Side-chain replacements in a nanobody against a bacterial PaaB family protein

Target, a phenylacetic acid degradation PaaB family protein: MATGQLYEVFARRTRDEALGHVGTVNATSIDFARVYARTTYDEENWIEMVVVKRVAMVPVIELEPLVEFKEAD

Starting nanobody: QVQLVESGGGLVQAGGSLRLSCAASGRTSGIKLVGWFRQAPGKEREIVGAIFRRDGSTYYADSVRGRVTISRDYAQNTVYLQMNSLKPEDTAVYYCAAEEIKGYDDDGDEILKEYWGQGTQVTVSS

Computed backbone of the complex, before any changes:
């Protein structure tokens, strides 16, 4: 039994361009993630498409959390 | 709970045809799609095709496009994989699998569950 997880989708249209981020899919496994990636982002003629688990992406520079202003004392 | 059982595998000569069945039982109302996958010895499991429950649309991998058809029998709760013009490279264990929307969390995101059948062997002789 698996729960859903996020996969980031990268693809390119030509050999001269780098892989670009095209979107995200939610799936229980890589098997279904590949299906969803191909079917969800299907309006371009991709020559390469890959998916990667969101949790496998290692931050280098992290987005700072939003900080609510607190009353100054 | 959903159970999936494949059937219809066997030995067939190259150029032949075979129809696999995936019978679903249990609570199937939440099934989002049913997919057919295959795994040959020493290779990674790969998608063959899928059928989406909502609109009946289908997807087929490039390696089998034009040679396979996926269909569904709502009355028998069964998904079929019709394979034609079979080649020795189609030899593999074929699995059906389904992804179910179990519900939604408080943020509105889908809660998903995946089910796999036991697999059925297809062997294509030259």
């Amino acid at each position: 039994m698996a729960t859903g997880q996020l996969y980031e989708v990268f693809a390119r249209r030509t050999r001269d361009e780098a892989l670009g981020h095209v979107g995200t899919v939610n799936a229980t496994s890589i098997d279904f993630a590949r299906v969803y990636a191909r079917t969800t982002y299907d309006e371009e003629n991709w020559i390469e498409m890959v998916v990667v688990k969101r949790v496998a992406m290692v931050p280098v520079i992290e987005l700072e959390p939003l900080v609510e202003f607190k009353e100054a004392d | 709970q959903v159970q999936l059982v494949e059937s219809g595998g066997g030995l067939v000569q190259a150029g032949g045809s075979l129809r696999l069945s995936c019978a679903a039982s249990g609570r199937t109302s939440g099934i989002k799609l049913v997919g057919w996958f295959r795994q040959a010895p020493g290779k990674e499991r790969e998608i063959v095709g899928a059928i989406f429950r909502r609109d009946g649309s289908t997807y087929y991998a490039d390696s089998v496009r034009g040679r396979v058809t996926i269909s569904r029998d709502y009355a028998q709760n069964t998904v079929y994989l019709q394979m034609n013009s079979l080649k020795p490279e189609d030899t593999a264990v074929y699995y059906c699998a389904a992804e179910e929307i179990k519900g939604y969390d408080d943020d509105g995101d889908e809660i998903l569950k995946e089910y796999w059948g036991q697999g059925t062997q297809v062997t294509v002789s030259s």

Numbering runs sequentially along each chain rather than following an antibody scheme. The site comprised a helical face of the target (D31, F32, R34, V35, Y36, R38, T39), strand residues N26 and A27, and loop residues M1 to G4, T28, S29 and D42. The nanobody's CDR1, CDR2 and framework lay against the helix, while CDR3 also reached the strand and N-terminus. All structures and outcomes here were computed, and none was measured in an experiment.

Each mutant was made from the best design so far and compared with it. All replacements were in the nanobody.

1. E to F at position 99, in CDR3, ranked lower. The glutamate had hydrogen-bonded to target T28 and Y36, including the T28 backbone, and lain against F32. The mutant could not be placed reliably, perhaps because a phenyl ring cannot accept those bonds.

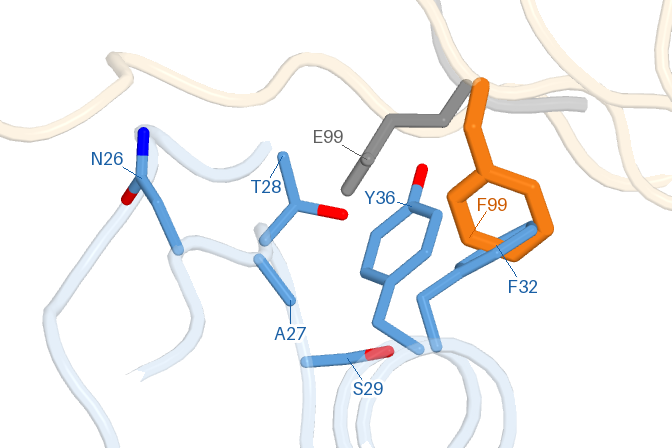
E to F at position 99, overlaid on the earlier pose near target T28, F32 and Y36, with the old side chain gray, the new one orange and the target blue. Here and below, any dashes link polar atoms that lie close in one sampled model; the discussion ignores those that don't recur across predictions.

2. With F to I at position 52, in CDR2, the modelled interface improved. Both side chains rested on target Y36 and T39, but nanobody L33 now reached target V35, and nanobody S57 reached T39. A like-charge approach between nanobody R65 and target R38 also disappeared. The smaller hydrophobe may have let its neighbours settle against the helix. This replacement was kept.

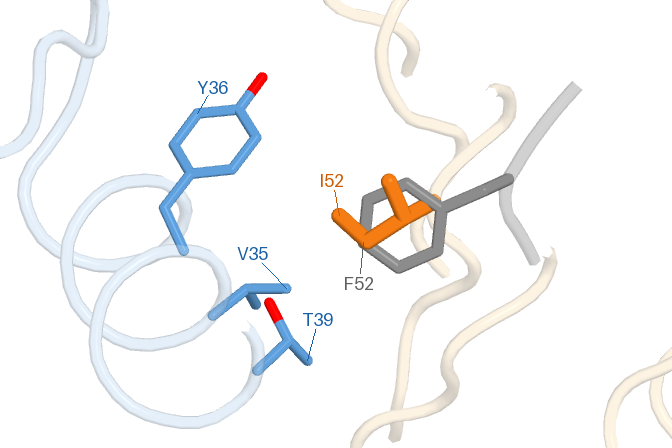
F to I at position 52, beside target V35, Y36 and T39.

3. L to Q at position 112, in CDR3, ranked far lower. Leucine had nestled against target G4, N26, A27 and T28, whereas the mutant had no dependable placement. A polar amide was probably a poor substitute in that close packing.

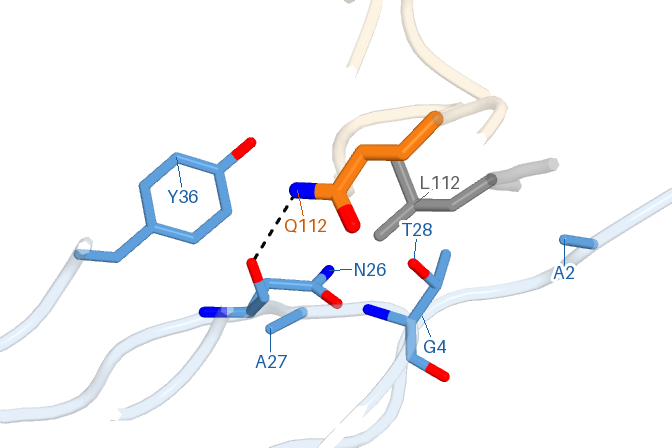
L to Q at position 112, near target G4, N26, A27 and T28.

4. After L to F at position 112, the modelled interface deteriorated. Phenylalanine kept leucine's four partners and added a backbone hydrogen bond with target A2, while nanobody K102 reached target M1. However, nanobody E99 lost its packing on target T28 and its bond to that residue's backbone. The larger ring apparently fitted at its neighbour's expense.

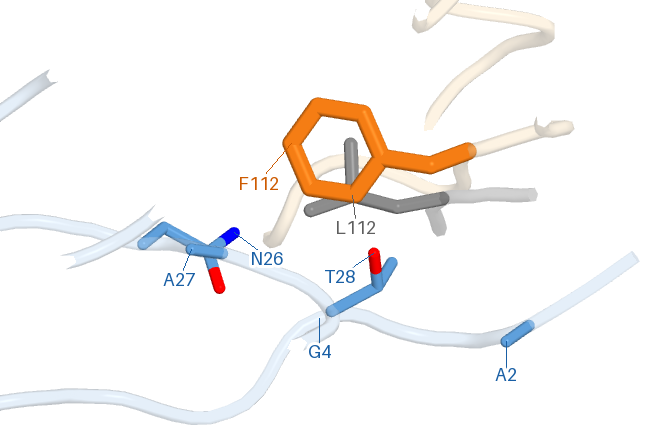
L to F at position 112, with target A2, G4 and N26 to T28.

5. E to R at position 99 ranked much lower. The glutamate's bonds to target T28 and Y36 gave way to an uncertain binding arrangement. Arginine is longer, oppositely charged and a hydrogen-bond donor, so this result, like the phenylalanine one, suggested that the position needed a compact acceptor.

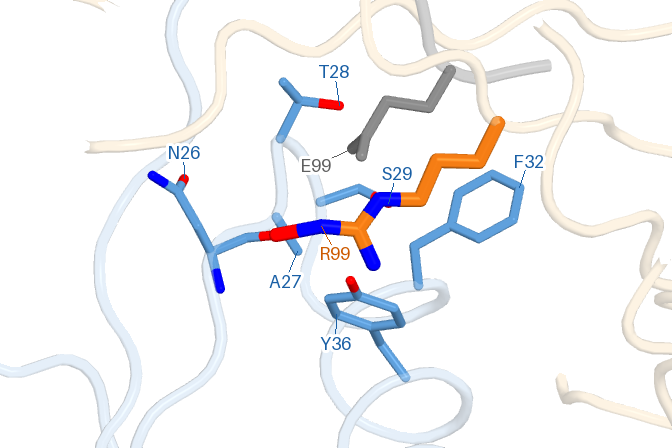
E to R at position 99, facing target T28, F32 and Y36.

6. The modelled interface deteriorated sharply with L to K at position 112. Lysine hydrogen-bonded to the backbone of target N26 but packed against that residue alone, giving up G4, A27 and T28. The new bond seemingly could not repay the loss of leucine's branched, nonpolar surface.

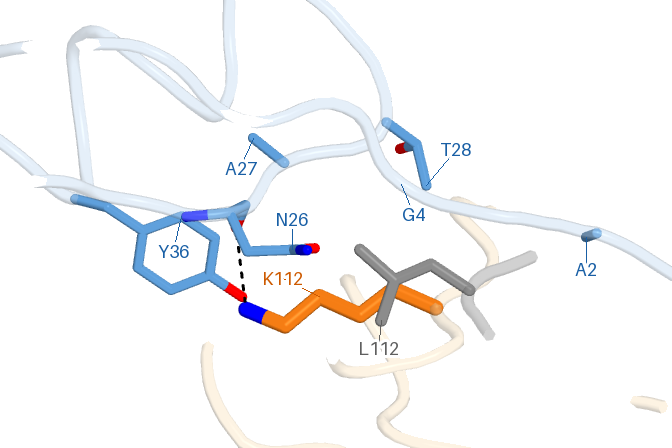
L to K at position 112, alongside target G4 and N26 to T28.

7. E to Y at position 110 together with L to V at position 112, both in CDR3, ranked far lower. Nanobody E110 had hydrogen-bonded to target N26, and L112 had packed beside it. No trustworthy pose emerged. Valine may have been too short or tyrosine too bulky, but their effects could not be separated.

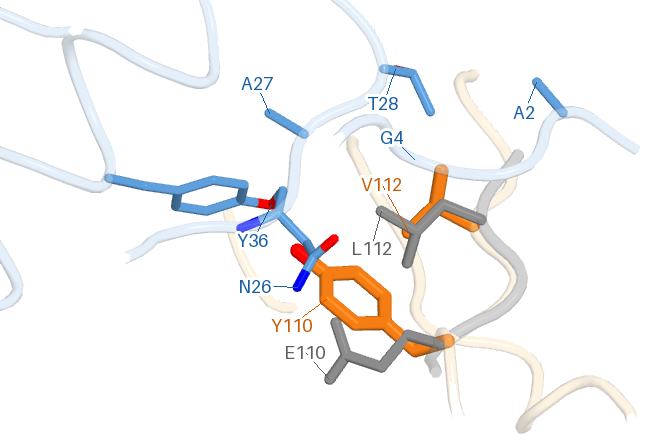
E to Y at position 110 and L to V at position 112, near target G4 and N26 to T28.

8. A to L at position 50, in CDR2, made the modelled interface deteriorate greatly. Alanine's methyl group had touched target V35, and the mutant found no convincing placement. There was probably no room for a larger side chain against the helix.

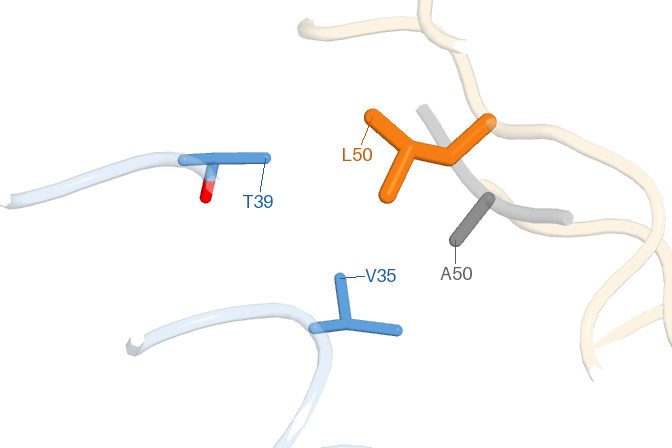
A to L at position 50, with target V35 and T39.

9. Y to F at position 59, in CDR2, ranked higher and was carried forward. Both rings lay against target V35 and R38. Tyrosine had hydrogen-bonded to R38 in the starting design but no longer did in the best design so far. Removing an unpaired hydroxyl may have helped, although the unchanged contacts did not establish why.

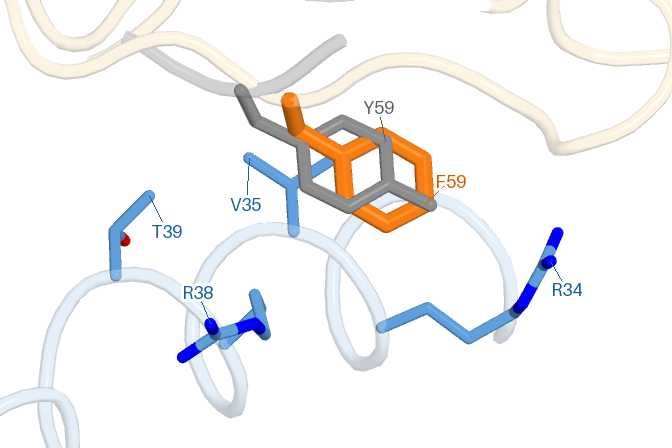
Y to F at position 59, beside target V35 and R38.

10. With K to L at position 113, in CDR3, the mutant ranked much lower. Lysine had only grazed target A2 and T28. Leucine packed against target M1, and nanobody E110 gained a backbone hydrogen bond to target N26. These apparent gains left the drop unexplained.

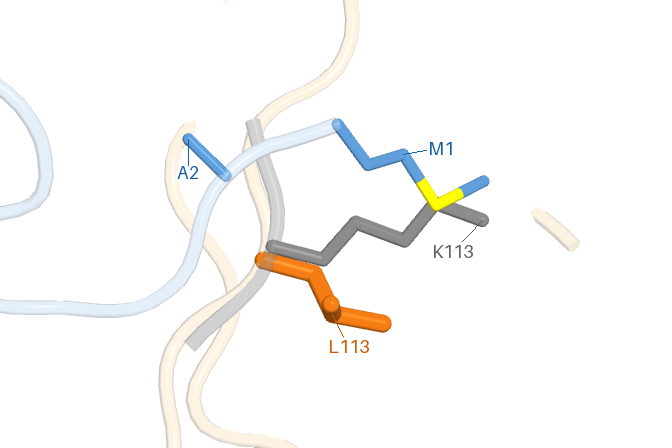
K to L at position 113, near target M1 and A2.

11. E to L at position 110 with E to V at position 114, both in CDR3, left the ranking about level. Nanobody L110 packed on target N26, which glutamate had only brushed, and formed a backbone bond with G4. Nanobody V114 retained packing on target T28 and F32 but lacked glutamate's hydrogen bond to T28. Elsewhere, nanobody K102 and D109 reached target M1 and T3 respectively, while L112 lost touch with target N26. Gains and losses may have cancelled, and the pair was not kept.

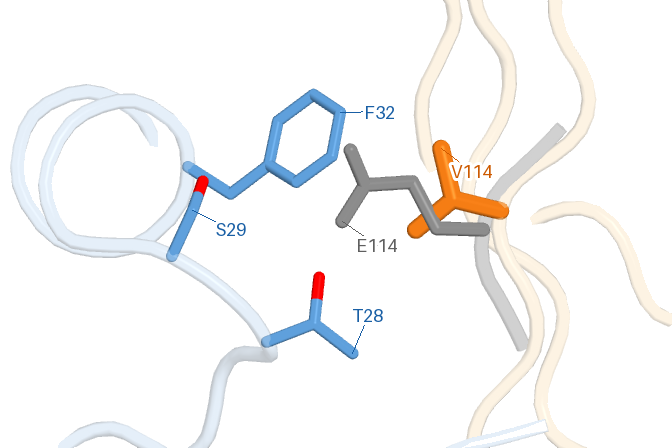
E to V at position 114, with target T28, S29 and F32.

12. The modelled interface was essentially unchanged by K to N at position 32, in CDR1. Lysine's packing against target Y36 became an asparagine hydrogen bond to the same residue. Either contact seemed adequate, and lysine stayed.

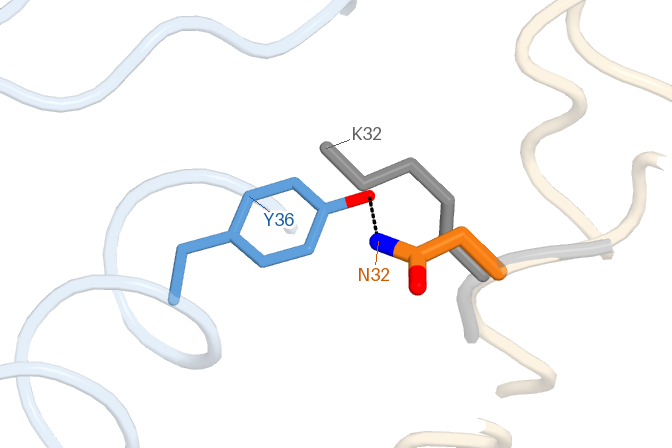
K to N at position 32, beside target Y36.

13. L to E at position 112 ranked far lower. Glutamate hydrogen-bonded to the backbone of target G4, but of leucine's packing partners it kept only T28. With both charges faring badly, the likely problem was the loss of a snug nonpolar fit.

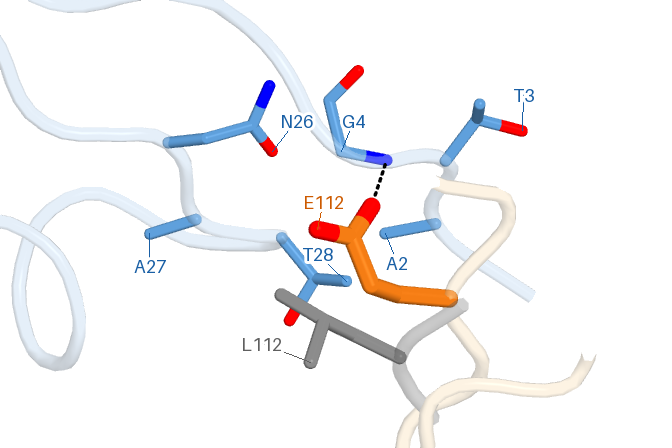
L to E at position 112, near target G4 and N26 to T28.

14. G to S at position 30, in CDR1, combined with S to K at position 57, in CDR2, improved the modelled interface. Position 30 had no persistent target contact before or after. Serine 57 had simply rested on target T39, whereas lysine packed against T39 and D42, hydrogen-bonded to the T39 backbone and formed a salt bridge with D42. Its reach and charge offered a plausible explanation, but neither replacement was tested alone. Both were kept.

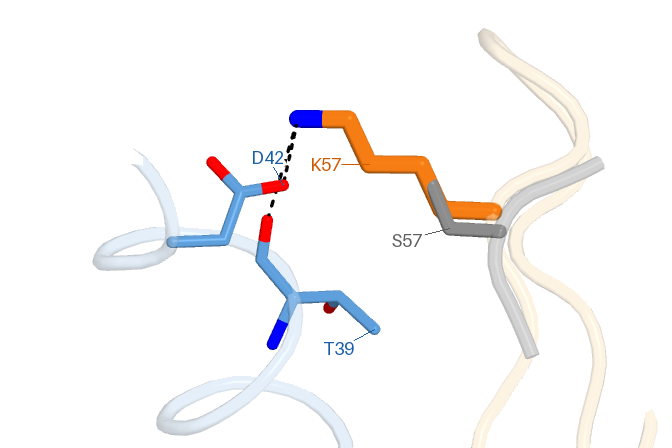
S to K at position 57, with target T39 and D42.

15. F to T at position 59 brought a steep deterioration of the modelled interface. The ring had covered target R34, V35 and R38, while threonine made only glancing contact with V35, R38 and T39. It was probably too small to span the surface that both aromatic residues had occupied.

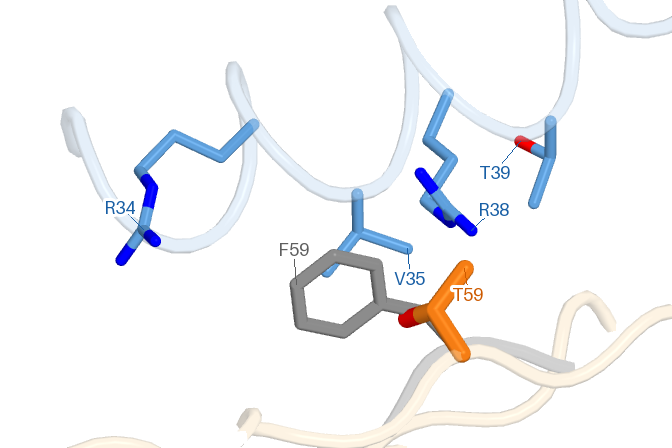
F to T at position 59, facing target R34, V35, R38 and T39.

16. T to Y at position 58, in CDR2, with L to H at position 112 ranked much lower. Threonine had scarcely met target T39, while leucine had held its usual place against G4 and N26 to T28. The mutant's placement was unresolved. Losing leucine fitted the earlier pattern, though tyrosine could also have contributed.

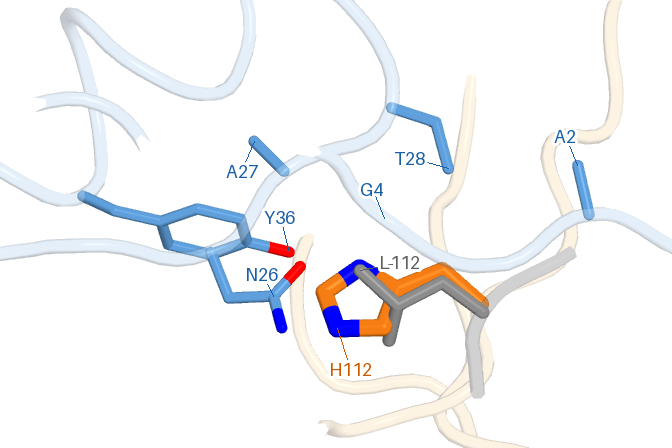
L to H at position 112, near target G4 and N26 to T28.

The best design overall was mutant 14, carrying G to S at position 30, F to I at position 52, S to K at position 57 and Y to F at position 59. It ranked far higher than the start, and its predicted interface was moderately confident.

Final nanobody: QVQLVESGGGLVQAGGSLRLSCAASGRTSSIKLVGWFRQAPGKEREIVGAIIRRDGKTFYADSVRGRVTISRDYAQNTVYLQMNSLKPEDTAVYYCAAEEIKGYDDDGDEILKEYWGQGTQVTVSS

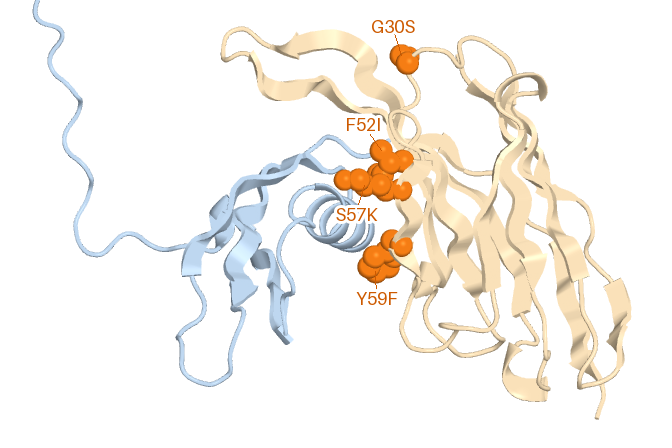
The final complex, with the target pale blue, the nanobody pale orange and side chains differing from the start as orange spheres.

Against this target, the predictions favored two anchors in CDR3: a glutamate at position 99, bonding to target T28 and Y36, and a leucine at position 112, fitted against target G4 and N26 to T28. Along the helix they favored closely sized hydrophobes: alanine at 50 against target V35, isoleucine at 52 against Y36 and T39, and phenylalanine at 59 across R34, V35 and R38. Nanobody L33 and F37 added packing on target F32 but were never varied. Lysine at 57 suited target D42, with the caveat that it arrived alongside serine at 30.

Position 32 tolerated asparagine, and positions 110 and 114 tolerated one joint hydrophobic exchange. The predictions disfavored phenylalanine or arginine at 99, polar, charged or bulkier residues at 112, added bulk at 50, loss of the ring at 59 and, for unclear reasons, leucine in place of lysine at 113.